# Designing an antibody Fv against a Lin0512 family protein

This site asks a binder to handle charge and grease side by side. An acidic loop, with leucines set among its carboxylates, lies next to a largely nonpolar patch of helix and proline-bearing loop. Covering the nonpolar surface releases water favorably, but any carboxylate buried along with it needs a new partner.

The target is a Lin0512 family protein from Thermococci, possibly a single domain of it: MKVSEWRRYVIEIGMGIDQHGQDPTKAAIKAIKDAITRVCTVGLLELFELDLERDIKAEILIGVPYSQRVNIEKVKEVIPLPCEKVVKIVEGGLKGPGIALKEFGDKTNEILVAIAFITLYVRR

The starting Fv is: VH: QVQLKESGPGLVAPSQSLSITCTVSGFSLTGLMVSWIRQPPGKGLEWLGVIFSRGNPKYNSAFLSRLSISKDNSKSQVFLKMNSLQTDDTAIYYCVRFRGIDETVWGAGTTVTVSS VL: DVLMTQTPLSLPVSLGDQASISCRSSQSLLLGFTLDLLEWYLQKPGQSPQLLIYKNSNRASGVPDRFSGSGSGTDFTLKINRVEAEDLGLYYCFQGLRSPRTFGGGTKLEIK

Predicted starting complex, target first:
Amino acid sequence: MKVSEWRRYVIEIGMGIDQHGQDPTKAAIKAIKDAITRVCTVGLLELFELDLERDIKAEILIGVPYSQRVNIEKVKEVIPLPCEKVVKIVEGGLKGPGIALKEFGDKTNEILVAIAFITLYVRR
Amino acid sequence: QVQLKESGPGLVAPSQSLSITCTVSGFSLTGLMVSWIRQPPGKGLEWLGVIFSRGNPKYNSAFLSRLSISKDNSKSQVFLKMNSLQTDDTAIYYCVRFRGIDETVWGAGTTVTVSS
Amino acid sequence: DVLMTQTPLSLPVSLGDQASISCRSSQSLLLGFTLDLLEWYLQKPGQSPQLLIYKNSNRASGVPDRFSGSGSGTDFTLKINRVEAEDLGLYYCFQGLRSPRTFGGGTKLEIK
């Protein structure tokens, strides 16, 4: 059998903060947005001769506090890539010191910090 | 610098097949994606399909059953074949290199008329 | 398929007028949150379409600065300040993100 000819094209890291409301889904989405913004502008010119849907794939790893509470379907929905996307969410990130403000929806004084890795693979 | 030139039959009878050749110059076809677009008289532009640099084609679903796109890198040629032509397949057919940036190139187009 | 809806279909102008053409897509054209894969073309009579704007807001080489693209995601506008005679013709928006790649229905810019 032939081995896949997928090669790593780029890896980027992003960070997302949810200051209020302690929502790990929001923190994860912000981390993805941060990482993806840098990735796609670098790669556009070199990728256009390929099928953006079939010849590119994305592996996305997110570390965030309260990872089991993440709505993974919502996370996948906001990723603006036409290719196959594999998303893995793990316990990680940081709980930072904040101030609880009830009018902002806070339930604790925690600030949630998520970290995202995005790896694009291409086959040529 | 990249140039595209279509060569086709001009007139084709209904129910017959269309073959158009796009000749690419100024760059190696091995590294190029080439798309096919048509424009019926007095109507808008219609994307037919593409062949990517790897040689894999992709088609507009409306034409999937009767359209074939292939290439020969050594001859710098891309081929469009369409079966079962009808009169509404009358159009100018273009090959195009879309780039998503200021490097898109259109061929001059070749007119195909489907008539008895 | 991504449906591209242009308005208006016909846009009569006097030379020197400002013209504005709208394009709406049925799906977001964003790649990576900031990169709209939307293009604008001008087709003059008897010619192949010519690229005016790529990535929504970038003018192609040789395109005068009276042309500008704006919008994001699903809502896009081409503006022409002070229309000149060489600007007359048929304008198309085009999405380059999803296959099949699709054109808008066209807008004819013509003299009143």
């Amino acid at each position: 059998m032939k081995v896949s000819e997928w090669r790593r094209y780029v890896i980027e890291i992003g960070m997302g903060i949810d200051q209020h409301g302690q929502d790990p889904t929001k923190a994860a989405i912000k981390a993805i947005k941060d990482a993806i913004t840098r990735v796609c502008t670098v790669g556009l010119l070199e990728l256009f001769e390929l099928d953006l849907e079939r010849d590119i794939k994305a592996e996305i790893l997110i570390g965030v506090p309260y990872s089991q509470r993440v709505n993974i379907e919502k996370v996948k929905e906001v990723i603006p890539l036409p290719c196959e996307k594999v998303v893995k969410i793990v316990e990680g990130g940081l709980k930072g010191p904040g101030i609880a403000l009830k009018e902002f929806g806070d339930k604790t004084n925690e600030i949630l910090v998520a970290i995202a890795f995005i790896t694009l693979y291409v086959r040529r | 610098q990249v140039q595209l030139k279509e060569s086709g039959p001009g007139l084709v009878a209904p129910s017959q097949s269309l073959s158009i050749t796009c000749t690419v110059s100024g760059f190696s076809l091995t590294g190029l994606m080439v798309s096919w677009i048509r424009q019926p008289p007095g109507k808008g532009l219609e994307w037919l399909g593409v062949i990517f640099s790897r040689g894999n084609p992709k088609y507009n679903s409306a034409f999937l059953s009767r359209l074939s796109i292939s290439k020969d890198n050594s001859k710098s040629q891309v081929f469009l074949k369409m079966n079962s032509l009808q009169t509404d397949d009358t159009a100018i057919y273009y090959c195009v290199r879309f780039r998503g940036i200021d490097e898109t190139v259109w061929g001059a187009g070749t007119t195909v008329t489907v008539s008895s | 398929d991504v449906l591209m809806t242009q308005t208006p279909l016909s846009l009569p102008v006097s030379l020197g007028d400002q013209a504005s053409i709208s394009c709406r897509s049925s799906q977001s054209l964003l790649l990576g949150f900031t990169l709209d894969l939307l293009e604008w073309y001008l087709q003059k009579p008897g010619q192949s379409p010519q690229l005016l704007i790529y990535k929504n807001s970038n003018r192609a080489s040789g395109v005068p600065d009276r042309f500008s693209g704006s919008g994001s995601g699903t809502d896009f506008t081409l503006k022409i300040n002070r229309v000149e005679a060489e600007d007359l013709g048929l304008y198309y928006c085009f999405q380059g993100l999803r296959s099949p790649r699709t054109f808008g229905g066209g807008t004819k810019l013509e003299i009143k």

All structures and binding effects described here come from computation, and none has been measured in a laboratory. Numbering is sequential along each chain and follows no antibody scheme. Binder residues carry VH or VL, and all others belong to the target.

At the outset, VH faces the acidic loop from Glu49 to Asp55, while VL CDR-L1 lies against Ile36 and the stretch from Pro80 to Pro82. Each step modifies the running best and is compared with it.

## 1. VH position 52

The substitution is asparagine in place of VH Phe52, whose CDR-H2 ring rests on Leu50 and Asp51. It is predicted to be severely damaging and is dropped. The model no longer settles on a reliable complex, perhaps because a small polar amide cannot cover Leu50 as the ring does.

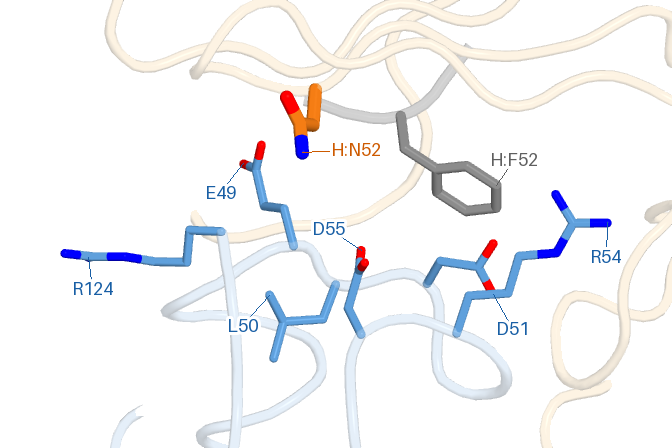
Asparagine (orange) in place of VH Phe52 (gray), with target residues including Leu50 and Asp51 in blue. Each close-up shows one of several predicted models, with close polar atoms joined by dashes; the discussion ignores those that don't recur across predictions.

## 2. VL positions 34 and 98

This step puts tyrosine in place of VL Thr34, which has no stable target contact, and proline in place of VL Arg98, which touches Pro82. The pair ranks far worse and is discarded. No dependable binding geometry emerges. Proline could distort CDR-L3, or tyrosine could crowd CDR-L1, but their effects cannot be separated.

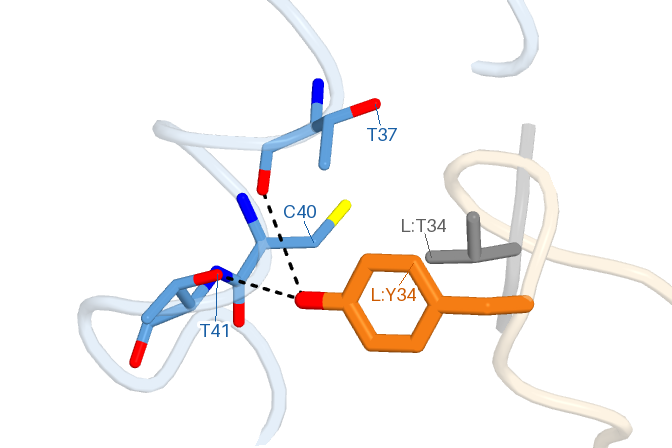
Tyrosine in place of VL Thr34, with target Thr37, Cys40 and Thr41.

## 3. VH position 52 and VL position 31

Tryptophan goes in place of VH Phe52, over Leu50 and Asp51, and valine in place of VL Leu31, which meets Leu81 and Pro82. By the model, this design is far less likely to bind, so the start remains the running best. Its placement is too uncertain to read contacts from. The indole may be too large, the valine too short, or both.

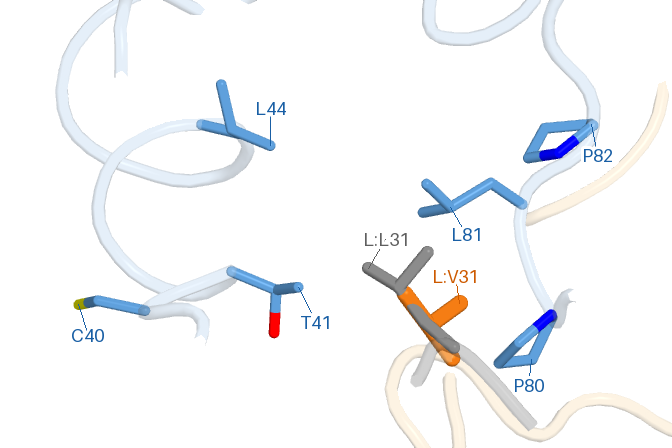
Valine in place of VL Leu31, with target Thr41, Leu44, Leu81 and Pro82.

## 4. VH position 100 and VL position 99

Here we have tyrosine in place of VH Gly100, which only grazes Phe48 from CDR-H3, and threonine in place of VL Ser99, whose backbone hydrogen-bonds to Glu53. The result is superior by the score and becomes the running best.

The tyrosine lies against Phe48 and Leu52 and hydrogen-bonds to the Leu50 backbone. The threonine keeps the backbone bond to Glu53 and adds a side-chain one. Filling vacant space and satisfying a carboxylate could both contribute.

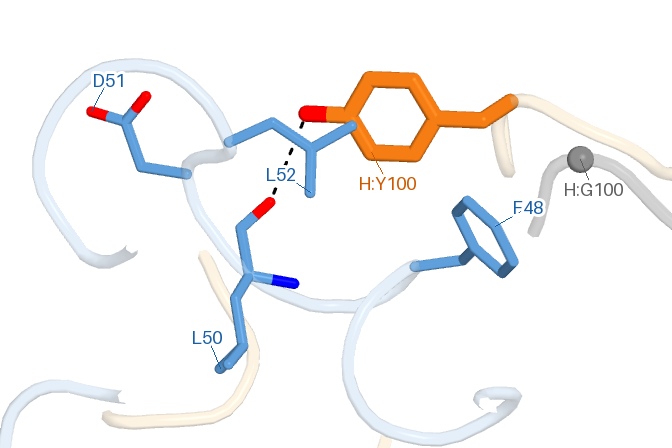
Tyrosine in place of VH Gly100, with target Phe48, Leu50 and Leu52.

## 5. VH position 52 and VL position 32

The substitutions are leucine in place of VH Phe52, the ring on Leu50 and Asp51, and leucine in place of VL Gly32, which shares a backbone hydrogen bond with Pro80. Together they are predicted to be tolerated, with no gain, and are not kept.

VL Leu32 preserves that bond and reaches Ile36, Val39 and Leu81. VH Leu52 touches only Asp51, and VH Ser53 loses part of its hold on Glu49. Gains on one chain may offset losses on the other.

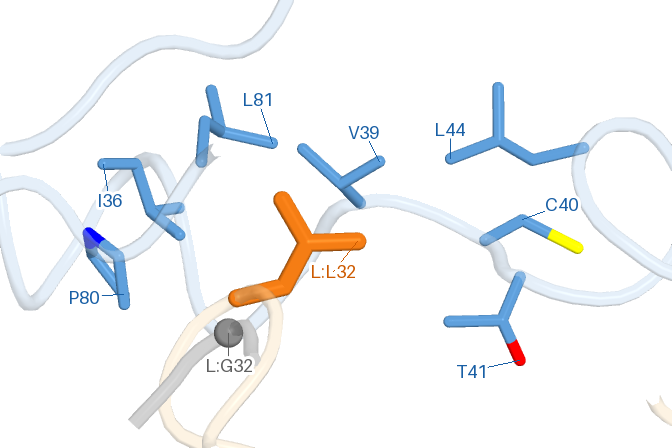
Leucine in place of VL Gly32, with target Ile36, Val39, Pro80 and Leu81.

## 6. VH positions 58 and 101 and VL position 97

Arginine goes in place of VH Lys58, which forms salt bridges with Asp51 and Glu53 near the target's Arg54. With it come asparagine in place of VH Ile101, now against Phe48, and tyrosine in place of VL Leu97, against Pro82. The combination ranks better, and all three carry forward.

The binder shifts, bringing VH Tyr100 onto Leu45. VH Arg58 retains both bridges, VH Asn101 hydrogen-bonds to Glu46, and VL Tyr97 bonds to the backbone of Pro80 and Leu81 while still covering Pro82. The added polar pairing is a plausible cause, though no substitution earns the credit alone.

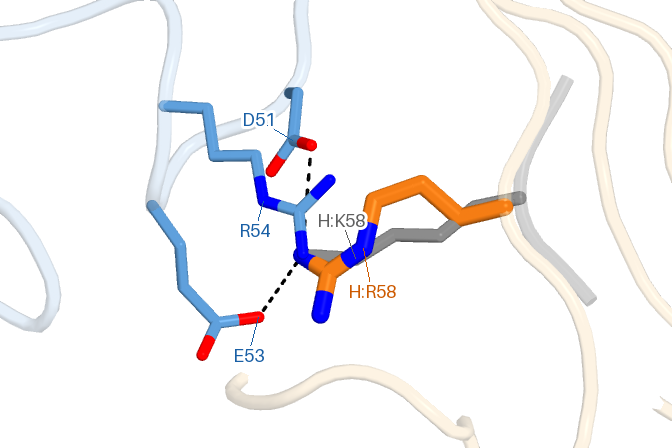
Arginine in place of VH Lys58, with target Asp51, Glu53 and Arg54.

## 7. VH position 58 and VL position 30

This step tests asparagine in place of VH Arg58, the partner of Asp51 and Glu53, and glutamate in place of VL Leu30, which brushes Pro80. The design is inferior by the score and is set aside.

The asparagine hydrogen-bonds to the target's Arg54, but both salt bridges vanish, and the glutamate makes only glancing contact. Lost charge pairing is the likelier explanation, although added negative charge may also count against an acidic target.

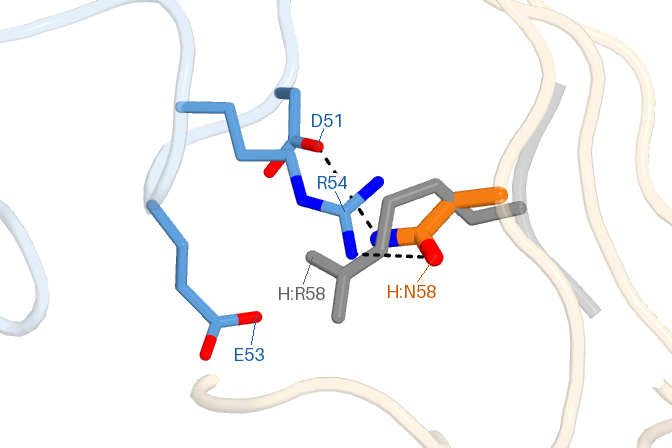
Asparagine in place of VH Arg58, with target Asp51, Glu53 and Arg54.

## 8. VH position 52 and VL position 33

Arginine stands in place of VH Phe52, over Leu50 and Asp51, and valine in place of VL Phe33, which spans Lys33, Ile36 and Pro80. The model finds this pair less likely to bind, and neither is retained.

The arginine bridges to Asp51 and Asp55, but it leaves Leu50 and sits near the target's positive Arg54. VH Ser53 loses hydrogen bonds to Glu49, and the valine touches only Ile36 and Thr37. New salt bridges apparently do not repay these losses.

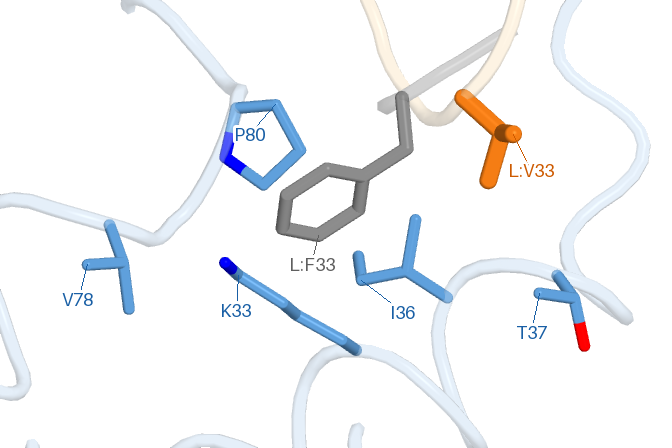
Valine in place of VL Phe33, with target Lys33, Ile36, Thr37 and Pro80.

## 9. VL position 31

The substitution is phenylalanine in place of VL Leu31, which by now contacts Thr41, Leu45, Leu81 and Pro82. It is predicted to be advantageous and joins the running best.

The ring keeps those neighbors and adds Leu44. Fuller occupation of this nonpolar hollow probably outweighs the hydrogen bonds lost from VL Thr34 to Thr41 and from VL Tyr97 to Pro80. That reading is consistent with step 3, where the smaller valine was present.

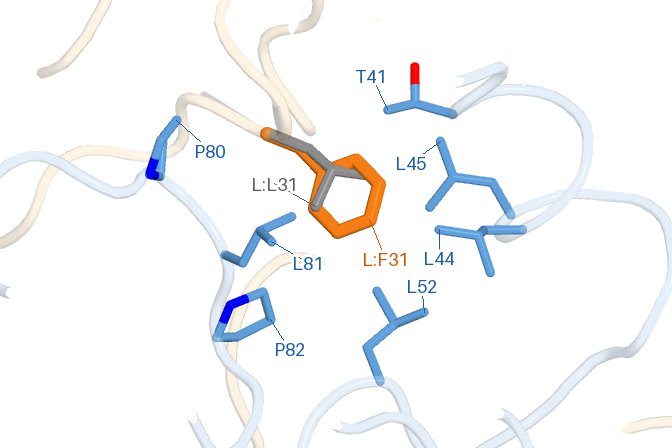
Phenylalanine in place of VL Leu31, with target Thr41, Leu44, Leu45, Leu81 and Pro82.

## 10. VH position 100 and VL positions 33 and 98

Arginine goes in place of VH Tyr100, on Leu45, and methionine in place of VL Phe33, on Lys33, Ile36 and Pro80. Aspartate goes in place of VL Arg98, which now bridges to Glu53 and bonds to the Pro82 backbone. The design ranks far worse and is rejected.

VH Arg100 moves to Leu52, the methionine trades Pro80 for Thr37, and VH Ser53 loses its hydrogen bonds to Phe48 and Glu49. The aspartate turns attraction to Glu53 into repulsion, a likely liability, though not an isolated one.

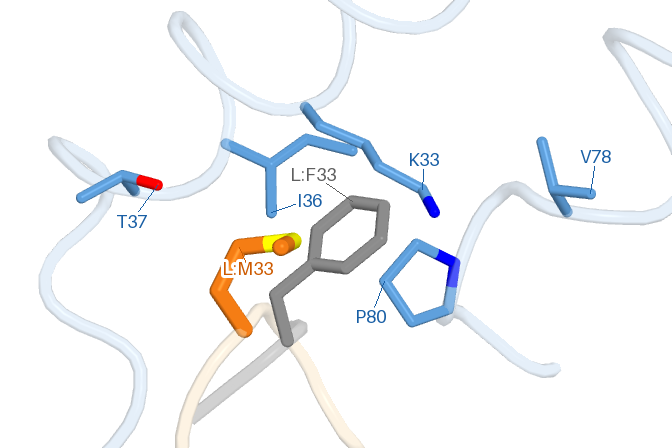
Methionine in place of VL Phe33, with target Lys33, Ile36, Thr37 and Pro80.

## 11. VL position 35

This step puts valine in place of VL Leu35, which leans on Thr41. The ranking is essentially unchanged, and leucine stays. Valine only skims Thr41 and Leu45, while VL Thr34 picks up Thr37. The original contact seems to contribute little.

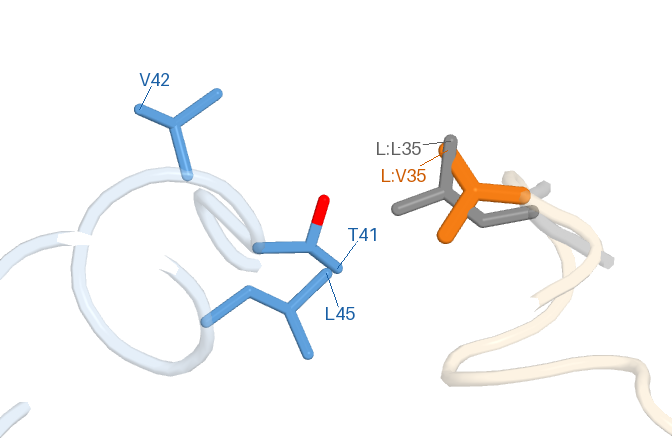
Valine in place of VL Leu35, with target Thr41, Val42 and Leu45.

## 12. VH positions 53 and 104

Threonine goes in place of VH Ser53, which hydrogen-bonds to the backbone of Phe48 and Glu49, and serine in place of VH Thr104, which has no lasting target contact. The pair is predicted to be damaging and is dropped.

VH Thr53 keeps only its side-chain bond to the Glu49 backbone and some packing there. Glu49 also loses its backbone bond from VH Met33 and its salt bridge with VH Arg97. The extra methyl may disturb a tight polar network, although an indirect effect of VH Ser104 remains possible.

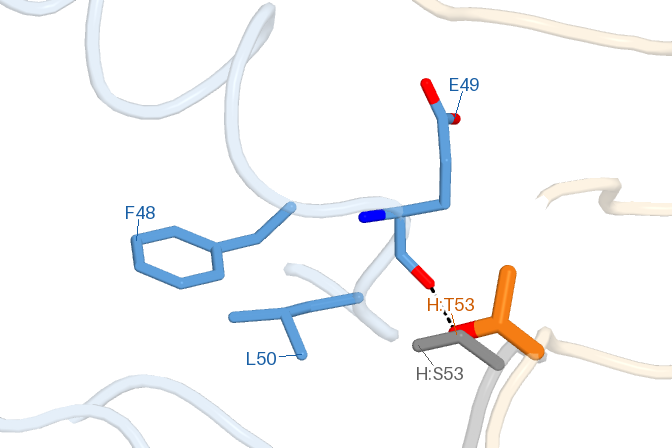
Threonine in place of VH Ser53, with target Phe48, Glu49 and Leu50.

## 13. VH position 52 and VL positions 33 and 35

The substitutions are tyrosine in place of VH Phe52, on Leu50 and Asp51; threonine in place of VL Phe33, on Lys33, Ile36 and Pro80; and valine in place of VL Leu35, on Thr41. By the score they come out about level, leaving the running best unchanged.

Tyrosine preserves the ring's contacts, threonine meets Ile36 and Thr37, and valine again makes scant contact. VH Ser53 loses hydrogen bonds, so their loss is not always costly. New contacts from VH Tyr100 and VL Phe31 to Leu52 may compensate.

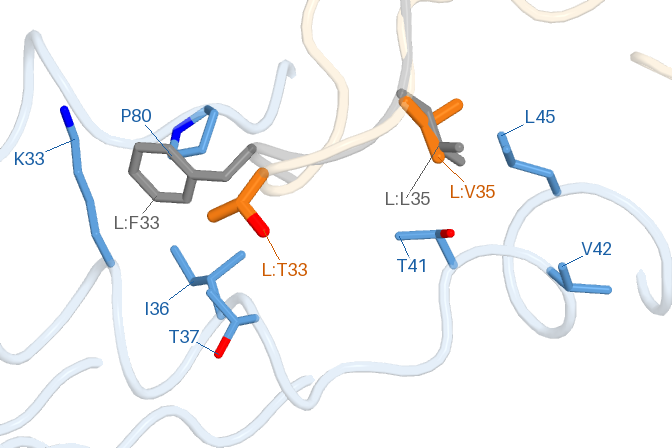
Threonine in place of VL Phe33 and valine in place of VL Leu35, with target Ile36, Thr37 and Thr41.

## 14. VH position 54 and VL positions 33 and 36

Glycine goes in place of VH Arg54, which bridges to Asp55, bonds to Ser4 and lies along Leu50, Arg123 and Arg124. It comes with glutamine in place of VL Phe33, on Lys33, Ile36 and Pro80, and asparagine in place of VL Asp36, which has no regular target contact. This variant is far inferior by the score and is abandoned.

The binder docks differently, with the glycine backbone bonding to Glu84 and neither new VL residue engaging the target. Removing the well-connected arginine is a reasonable suspect, but any of the three could contribute.

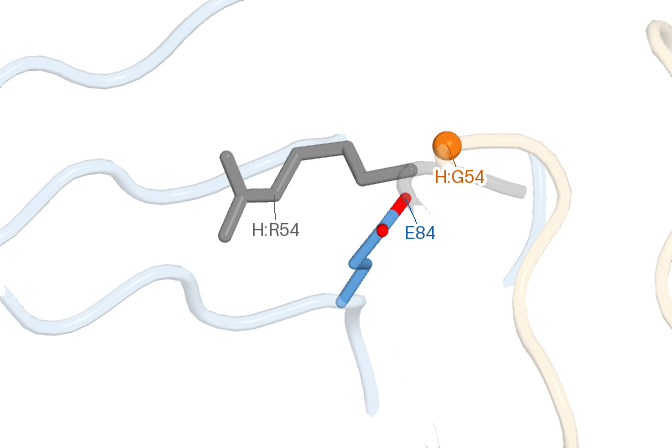
Glycine in place of VH Arg54, with the old binder laid onto the new pose and target Glu84 shown.

## 15. VL position 33

Aspartate is tried alone in place of VL Phe33, the ring across Lys33, Ile36 and Pro80. It is predicted to be tolerated, without benefit, and is not adopted.

Aspartate touches just Thr37, while VH Tyr100 and VL Phe31 gain Leu52. The ring therefore looks dispensable, which suggests that the losses in steps 8, 10 and 14 owe more to the accompanying substitutions.

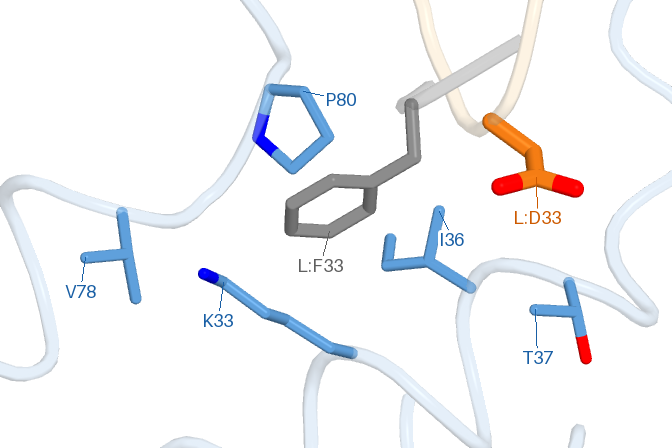
Aspartate in place of VL Phe33, with target Lys33, Ile36, Thr37 and Pro80.

## 16. VH position 56

The substitution is serine in place of VH Asn56, which hydrogen-bonds to Asp55. The model rates binding about as likely as before, and asparagine remains. The shorter serine makes no persistent contact, and VH Ser53 and VH Arg54 each loosen somewhat. The contacts do not explain why this costs so little.

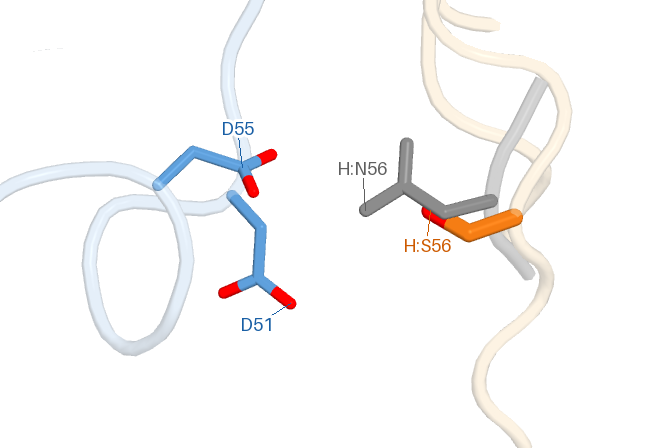
Serine in place of VH Asn56, with target Asp51 and Asp55.

## 17. VL position 98

This step puts lysine in place of VL Arg98, the partner of Glu53 and Pro82. It ranks about the same, so arginine is retained. Lysine lies against both residues without the salt bridge or backbone bond. Since the proline and aspartate designs fared poorly, a long positive side chain may matter more than those particular bonds.

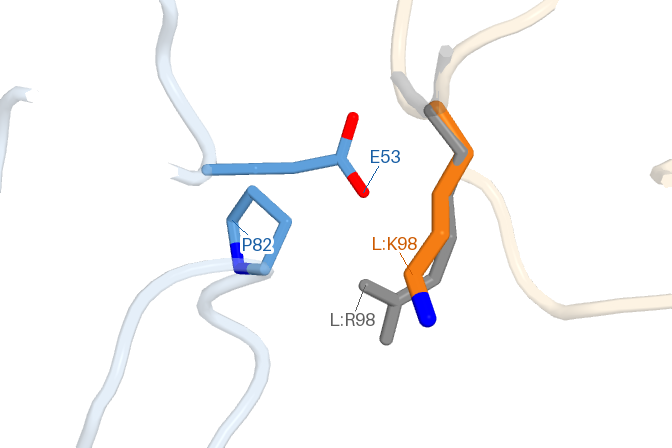
Lysine in place of VL Arg98, with target Glu53 and Pro82.

## The resulting design

The best design overall comes from step 9: VH: QVQLKESGPGLVAPSQSLSITCTVSGFSLTGLMVSWIRQPPGKGLEWLGVIFSRGNPRYNSAFLSRLSISKDNSKSQVFLKMNSLQTDDTAIYYCVRFRYNDETVWGAGTTVTVSS VL: DVLMTQTPLSLPVSLGDQASISCRSSQSLLFGFTLDLLEWYLQKPGQSPQLLIYKNSNRASGVPDRFSGSGSGTDFTLKINRVEAEDLGLYYCFQGYRTPRTFGGGTKLEIK

It carries VH Arg58, VH Tyr100, VH Asn101, VL Phe31, VL Tyr97 and VL Thr99. It ranks far better than the start, and its interface is predicted with confidence.

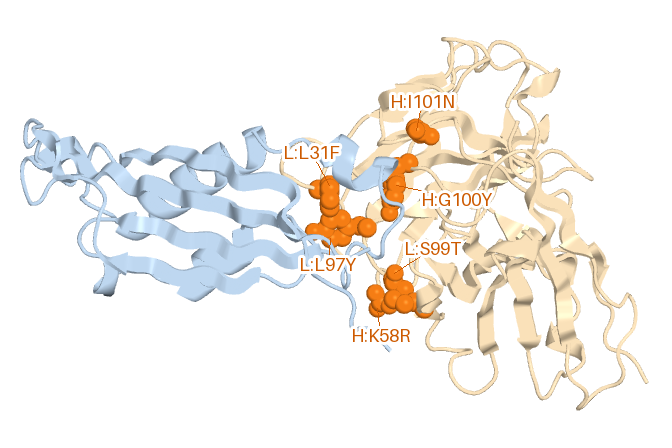
The final complex, with the target pale blue, the binder pale orange and side chains that differ from the start as orange spheres.

## What this target wants

Along the acidic loop, the predictions favor well-placed positive charges: VH Arg97 and VH Arg99 at Glu49, VH Arg58 at Asp51 and Glu53, VH Arg54 at Asp55, and arginine or lysine at VL 98. They also favor a small serine at VH 53 and a medium-sized, largely nonpolar residue at VH 52, where phenylalanine, tyrosine and leucine all appear in designs that hold their rank.

On the nonpolar patch, the clearest predicted gain is phenylalanine at VL 31, among Leu44, Leu45, Leu81 and Pro82. Tyrosines at VH 100 and VL 97, with hydrogen-bonding VH Asn101 and VL Thr99, are favored as parts of combinations. VL 33, VL 35 and VH 56 appear to allow more freedom.

The predictions argue most directly against asparagine at VH 52. On evidence from combined substitutions, they also discourage tryptophan or arginine there, threonine at VH 53, a smaller residue at VL 31, and removing or reversing the positive charge at VH 54, VH 58 or VL 98.